Engineer: An arginine sits on a strand at this site, near phenylalanines and a run of prolines. The target is the molybdopterin synthase sulfur carrier subunit from Sphingomonadales: MAIVDLVYFGHLREALGRDGERIDTPSHVLTIEDLLDWLAERGEPYHRLLADRGRVRAAVDRQHAGPDDSFFGAQEVALFPPPGAA

The starting nanobody is: QVQLQESGGGLVQAGGSLRLSCAASGSISGIFDMDWDRQAPGKQRELVATISFLGNTYYADSVKGRFTISRDNAKNTVYLQMNSLKPEDTAVYYCNAIQLLPSRKVPEYWGQGTQVTVSS

A model of the two together, with the target as the first chain:
Amino acid sequence: MAIVDLVYFGHLREALGRDGERIDTPSHVLTIEDLLDWLAERGEPYHRLLADRGRVRAAVDRQHAGPDDSFFGAQEVALFPPPGAA
Amino acid sequence: QVQLQESGGGLVQAGGSLRLSCAASGSISGIFDMDWDRQAPGKQRELVATISFLGNTYYADSVKGRFTISRDNAKNTVYLQMNSLKPEDTAVYYCNAIQLLPSRKVPEYWGQGTQVTVSS
Repeated sequence: MAIVDLVYFGHLREALGRDGERIDTPSHVLTIEDLLDWLAERGEPYHRLLADRGRVRAAVDRQHAGPDDSFFGAQEVALFPPPGAA
Repeated sequence: QVQLQESGGGLVQAGGSLRLSCAASGSISGIFDMDWDRQAPGKQRELVATISFLGNTYYADSVKGRFTISRDNAKNTVYLQMNSLKPEDTAVYYCNAIQLLPSRKVPEYWGQGTQVTVSS
């Protein structure tokens, strides 16, 4: 189990209605892809915002992270839209 | 305000190489990612490569092993080294950048584009 701070940017912040949240993830949620899938299981609006990996980018402790990168042991994970999203 | 200027495009034969440059100027503190995108005639713009502020890199599958993105922090310039070029790499290449602001806004900036043409 791991406690990490999620922070939301851009339209993600606006649509979710929050700046971020402190989360305690299950032990099987280790990569950015796992995290996005786990968050999307909450339903809307998380599902429409986070289920498509091409519509969200992530940073782990202020470093860009791809979907296969681990966030294990991180203090912060930021979620933000990619450039050119309409 | 951030301004991006691309250069280095041109005409090259298949199998050849080119190096694109993207010089950043203005209020560049806080730039998080810089990307190269490309758009061929009649096609949607696609991501080619990304470099983060600290140097992590990511590539589209179509260019892995052939293209290399790099950064010279002293010159505020990002490069795209393109090797083993193919006619399907023909496109206008755009440099772009995003900032992640404390206000949680994500401003983005785009260059004007540079044409790359690969002949067979």

How do they meet?

Analyst: Numbering each chain sequentially, with no antibody scheme, that arginine is target Arg57, and it forms salt bridges with binder Asp33 and Asp35 in CDR1. CDR2 lies against target His64, while CDR3 covers target Phe9, Phe80 and Pro83. All structures and outcomes here are computed predictions, untested by experiment.

Engineer: What happens with binder Asn56 to Asp plus Ile98 to Arg? Asn56 grazes target Gln63 and His64, and Ile98 rests on target Phe80 and Pro83.

Analyst: Predicted affinity decreases sharply, and no reliable binding pose emerges. A charge on that nonpolar patch is a plausible cause, though either substitution could be responsible. The starting nanobody remains the current lead.

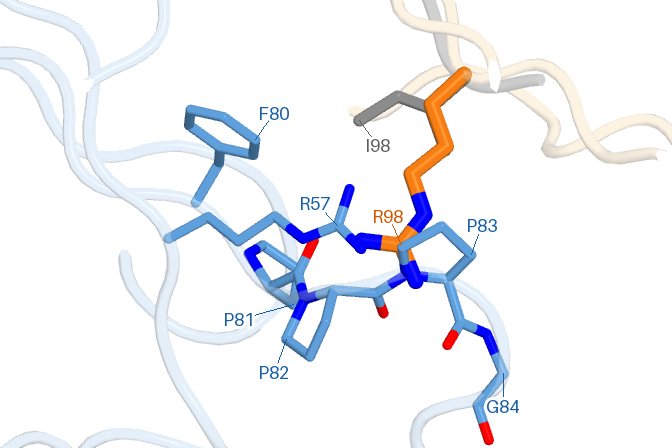
Binder Ile98 to Arg near target Phe80 and Pro83, with the old side chain gray, the new one orange and target residues blue. In every panel, a dashed line is a polar contact in that particular model; the description keeps to bonds found in a majority of the models.

Engineer: And Ser52 to Ala, where the serine lies against target His64?

Analyst: That design is a better predicted binder and becomes the current lead. Ala52 touches the same histidine, so the contacts don't explain the gain. A methyl group may simply suit the ring better than a polar hydroxyl.

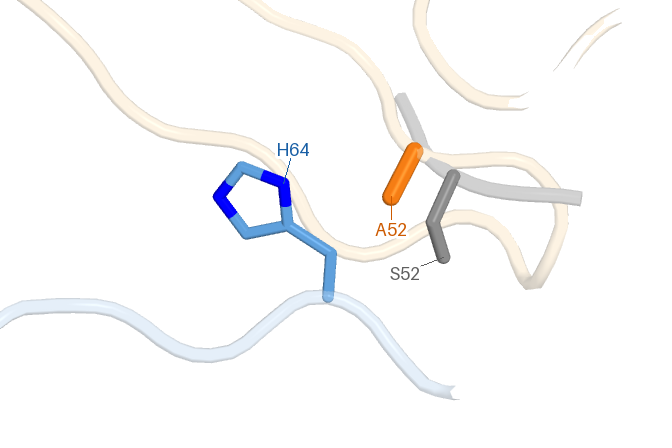
Binder Ser52 to Ala beside target His64.

Engineer: What about Asn96 to Ser with Ile98 to Leu? Both original residues touch target Pro83, and Ile98 also meets target Phe80.

Analyst: The modelled interface improves, so both join Ala52 in the current lead. Their partners stay the same. A smaller residue at 96 and different branching at 98 may fit the proline more comfortably, but their contributions can't be separated.

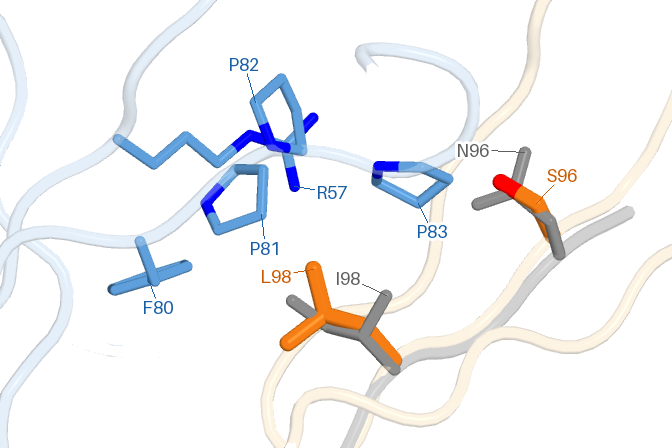
Binder Asn96 to Ser and Ile98 to Leu near target Phe80 and Pro83.

Engineer: Binder Asn56 has no consistent target contact in this lead. What does Asn56 to Lys do?

Analyst: Predicted binding is greatly reduced, even though Lys56 forms a salt bridge with target Asp69. That contact doesn't explain the loss, though an exposed ion pair may not repay the cost of shedding water and fixing a flexible side chain.

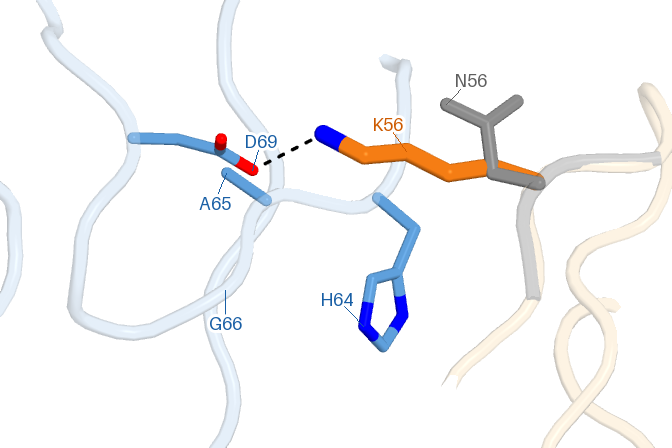
Binder Asn56 to Lys near target His64 and Asp69.

Engineer: How does Leu54 to Asp fare? The leucine leans on target Gln63.

Analyst: It is a much poorer predicted binder, with no dependable placement on the target. Aspartate is shorter and charged, so it probably can't replace leucine's nonpolar contact along the glutamine.

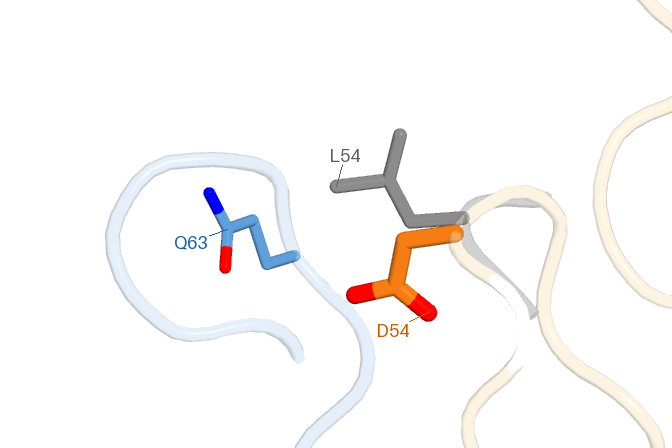
Binder Leu54 to Asp beside target Gln63.

Engineer: Consider Phe32 to Leu with Ser96 to Asn. Phe32 nestles among target Ala59, Arg62, Gln63, His64 and Phe80, while Ser96 touches target Pro83.

Analyst: The modelled interface deteriorates badly, leaving the pose uncertain. Leucine may fill that broad space less well than a flat ring, but the design also reverses part of an earlier favorable pair, so the cause is ambiguous.

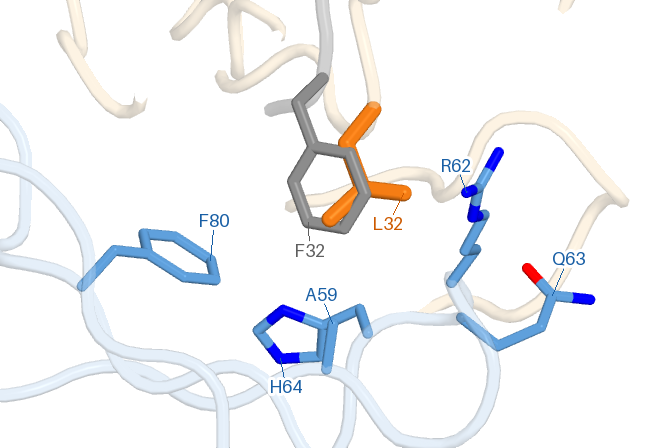
Binder Phe32 to Leu among target Ala59, Arg62, Gln63, His64 and Phe80.

Engineer: What of Asp33 to Gly and Thr50 to Tyr? Asp33 pairs with target Arg57 and hydrogen-bonds to target His64, and Thr50 just brushes both.

Analyst: Together they are expected to hurt severely, and no clear complex is predicted. Glycine removes a carboxylate that serves both target residues, and a bulky tyrosine could crowd the same spot.

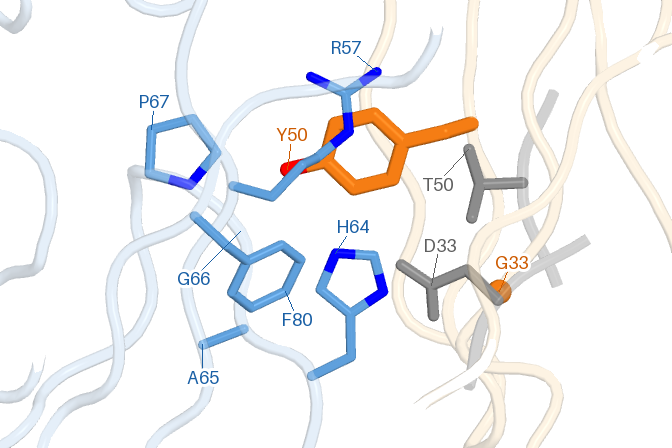
Binder Asp33 to Gly and Thr50 to Tyr near target Arg57 and His64.

Engineer: And Leu98 to Phe with Leu101 to Gly? Leu98 sits on target Phe80 and Pro83, whereas Leu101 only skims target Phe9.

Analyst: There is a large decrease in predicted affinity, without a trustworthy pose. The ring may be too big for position 98, or glycine may loosen CDR3, since a residue with little target contact can still shape a loop.

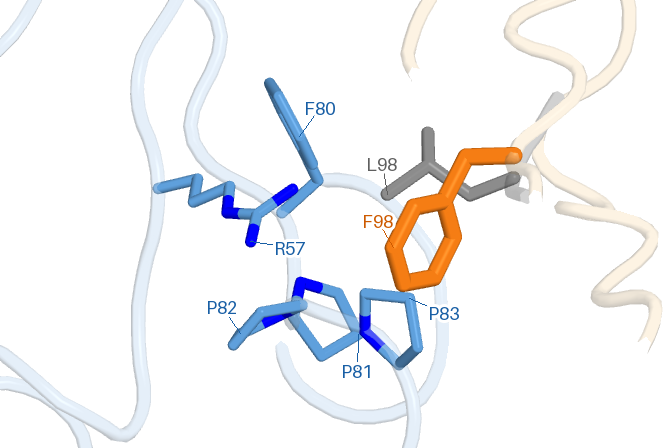
Binder Leu98 to Phe near target Phe80 and Pro83.

Engineer: Binder Val106 rests against target Phe9. What follows from Val106 to Asn?

Analyst: Predicted binding is strongly reduced, and the nanobody has no settled position. The side chains are of similar size, which suggests that a polar amide is a poor replacement for hydrocarbon against this aromatic ring.

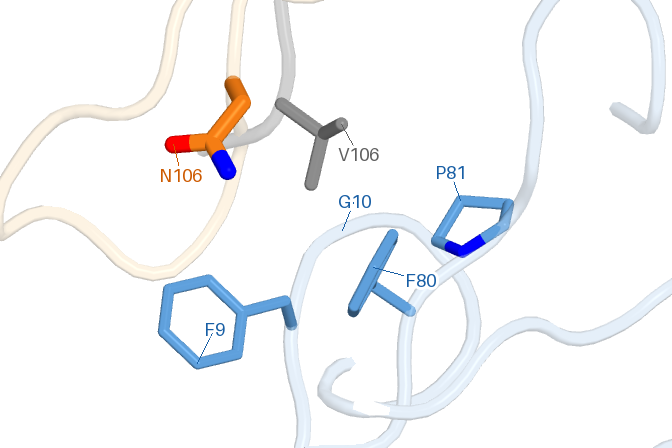
Binder Val106 to Asn near target Phe9 and Pro81.

Engineer: Take Asp35 to Asn with Ser96 to Thr. Asp35 has its salt bridge to target Arg57, and Ser96 contacts target Pro83.

Analyst: This is a far poorer predicted binder, whose pose is unresolved. Asparagine keeps the shape but loses the charge that complements arginine, while threonine adds a methyl where room may be scarce. Either could account for it.

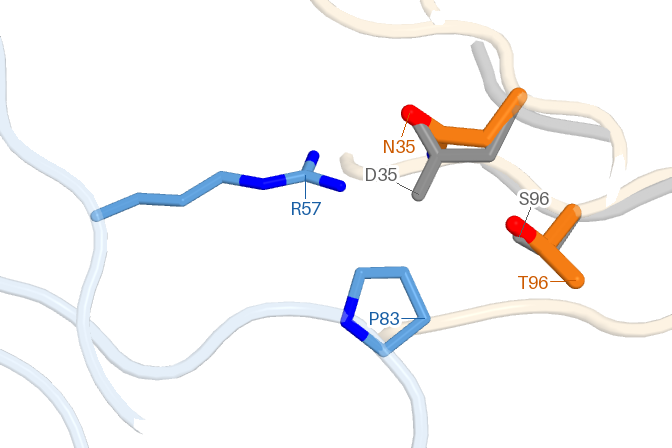
Binder Asp35 to Asn and Ser96 to Thr beside target Arg57 and Pro83.

Engineer: What about Phe32 to Arg and Leu98 to Asp? Both original residues touch target Phe80, with Phe32 also by target His64 and Leu98 by target Pro83.

Analyst: Predicted affinity decreases steeply, with no credible bound arrangement. Both substitutions put charges where hydrophobic side chains cover the target, and burying those charges is probably costly.

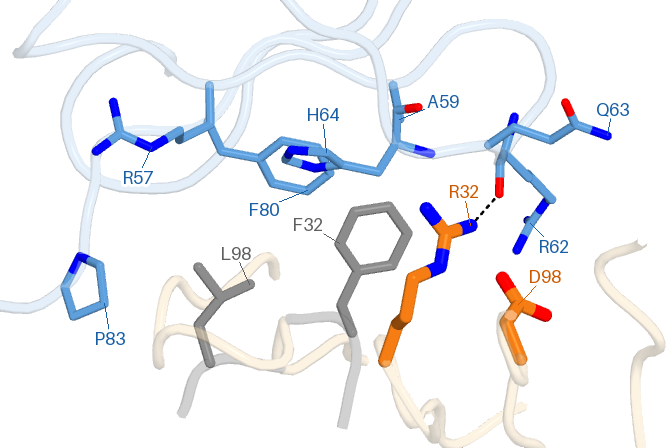
Binder Phe32 to Arg and Leu98 to Asp near target His64, Phe80 and Pro83.

Engineer: Suppose Phe32 to Leu comes with Leu100 to Ile. Phe32 has those same neighbors, and Leu100 spans target Phe9 and Phe80.

Analyst: The modelled interface deteriorates greatly, and its contacts can't be assigned reliably. Staying hydrophobic is apparently not enough, so shape likely matters too. Every design so far without Phe32 fares badly, although each carries another substitution.

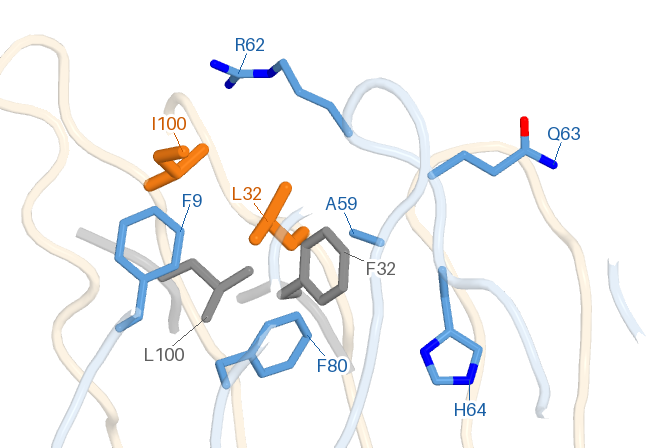
Binder Phe32 to Leu and Leu100 to Ile near target Phe9, His64 and Phe80.

Engineer: How about Tyr58 to Ser with Val106 to Tyr? Tyr58 lies on target His64 and Gly66 and hydrogen-bonds to target Asp69. Val106 meets target Phe9.

Analyst: The pair is expected to hurt considerably, and it yields no convincing pose. Serine probably can't reach the tyrosine's partners, and a large ring at 106 may not fit where valine does.

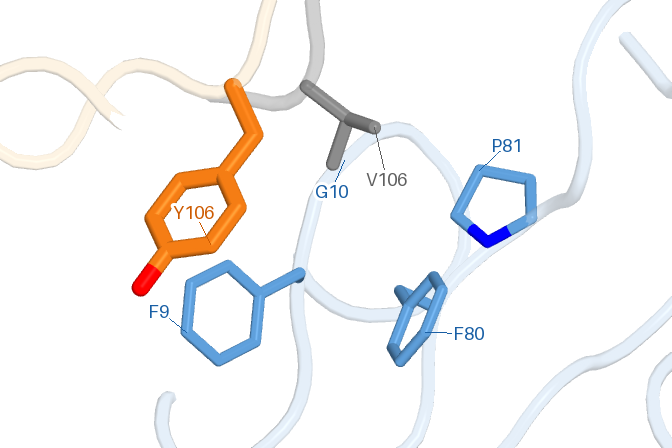
Binder Val106 to Tyr near target Phe9 and Pro81.

Engineer: And Arg104 to Tyr with Val106 to Leu? Arg104 lies along target Val7, Phe9 and Arg13, and hydrogen-bonds to the target backbone at Tyr8, Gly10 and Asp19. Val106 shares target Phe9.

Analyst: Predicted binding is much reduced, and the placement is doubtful. The Gly10 bond runs backbone to backbone, but the others use arginine's side chain, whose reach and donors tyrosine is unlikely to match. Leucine's extra bulk may also contribute.

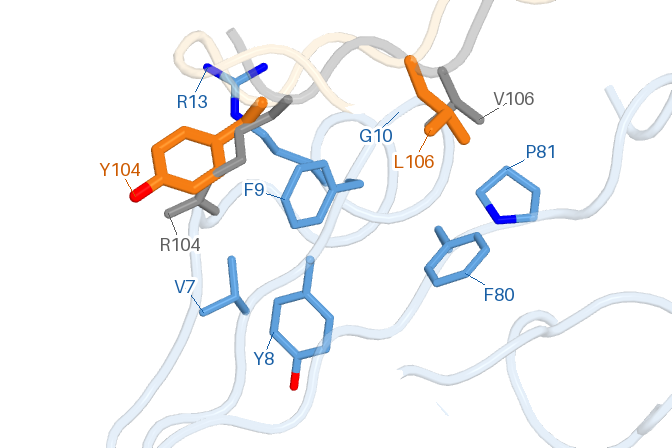
Binder Arg104 to Tyr and Val106 to Leu near target Val7, Phe9 and Arg13.

Engineer: What do Phe53 to Ser and Gln99 to Glu do? Neither original residue keeps a steady hold on the target.

Analyst: Predicted affinity increases, and both enter the current lead. Neither new residue makes steady contact either. Elsewhere, binder Val106 gains contact with target Pro81, and binder Tyr58 loses its hydrogen bond to target Asp69. The benefit may be indirect, through loop shape, but the contacts don't settle it.

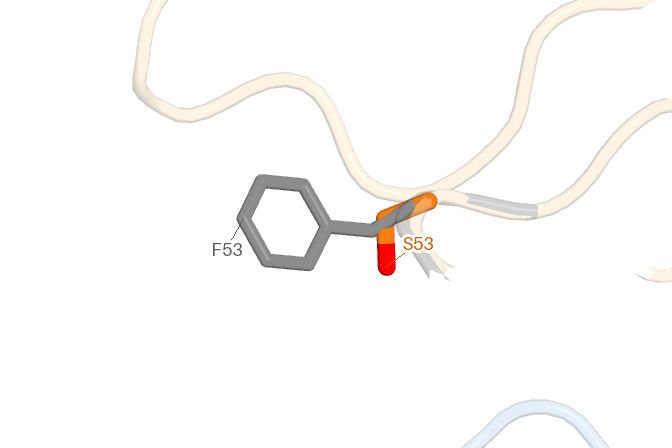
Binder Phe53 to Ser, with no target residue close enough to draw.

Engineer: What about Asp35 to Glu with Leu98 to Ile? Asp35 pairs with target Arg57, and Leu98 now covers target Phe80, Pro82 and Pro83.

Analyst: It is a much poorer predicted binder. Glu35 keeps the salt bridge and touches Pro83, while Ile98 keeps Phe80 and Pro83 but misses Pro82. Binder Phe32 also loses target Gln63, and binder Thr50 loses a hydrogen bond it makes to Arg57 in the current lead. Extra length or altered branching may nudge the whole interface.

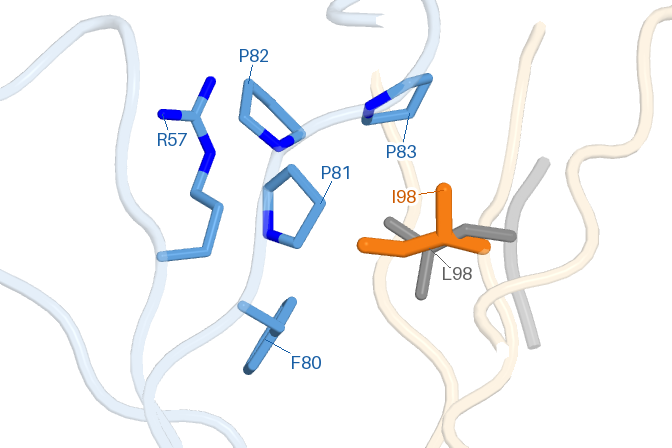
Binder Leu98 to Ile near target Phe80, Pro82 and Pro83.

Engineer: Binder Glu108 lies against target Pro83 and hydrogen-bonds to the backbone of target Gly84. What does Glu108 to Asp give?

Analyst: A large decrease in predicted affinity. Asp108 retains both contacts, yet binder Phe32 again loses target Gln63, and binder Thr50 its bond to target Arg57. Perhaps the shorter side chain holds on only by shifting the nanobody.

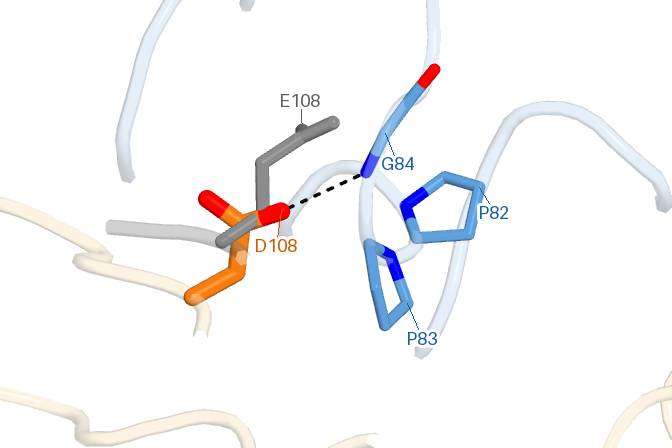
Binder Glu108 to Asp beside target Pro83 and Gly84.

Engineer: And Glu108 to Tyr, starting from those same contacts?

Analyst: Predicted binding is heavily reduced, with no well-defined pose. The bulky, uncharged ring probably can't reproduce glutamate's fit. Taken with the aspartate result, this suggests that both length and chemistry matter here.

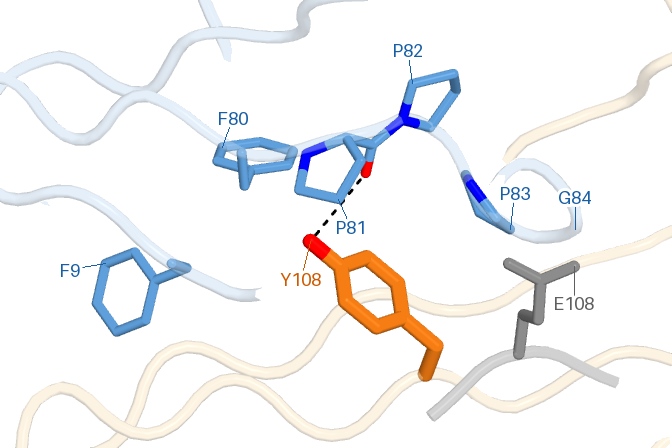
Binder Glu108 to Tyr near target Phe9, Pro83 and Gly84.

Engineer: Which design comes out best overall?

Analyst: The one carrying Ser52 to Ala, Phe53 to Ser, Asn96 to Ser, Ile98 to Leu and Gln99 to Glu. It is a far better predicted binder than the start, with a confidently modelled interface: QVQLQESGGGLVQAGGSLRLSCAASGSISGIFDMDWDRQAPGKQRELVATIASLGNTYYADSVKGRFTISRDNAKNTVYLQMNSLKPEDTAVYYCSALELLPSRKVPEYWGQGTQVTVSS

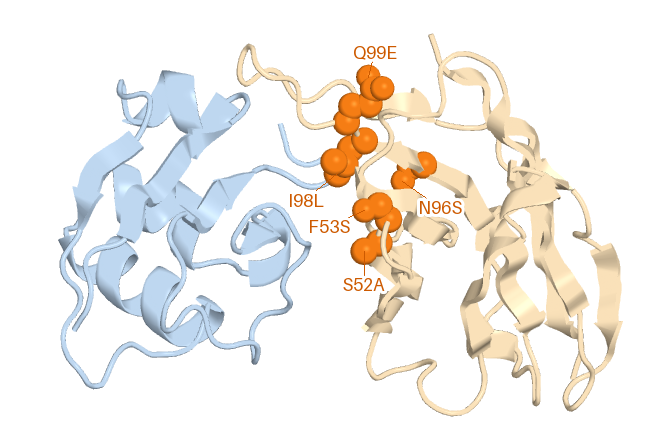
The whole final complex, with the target pale blue, the binder pale orange and side chains that differ from the start as orange spheres.

Engineer: So what does this target want from a binder?

Analyst: The predictions favor aspartates at binder 33 and 35 facing target Arg57, supported by Thr50. Around target Gln63 and His64, they favor an aromatic ring at binder 32, a small alanine at 52, leucine at 54 and tyrosine at 58.

Over target Phe9, Phe80 and the prolines, they favor the binder's aliphatic Leu98, Leu100 and Val106, with small Ser96 and framework Trp110 against target Pro83. Binder Arg104 and Glu108 add long side chains and hydrogen bonds to the target backbone. The evidence is most direct at 52, 54, 56, 106 and 108, where substitutions appear alone. Elsewhere it rests on paired substitutions or on contacts only.

The predictions disfavor charged or polar groups on the nonpolar contacts, lysine at 56, and shortening Glu108. Neither an added salt bridge nor a conservative substitution guarantees that predicted binding holds up.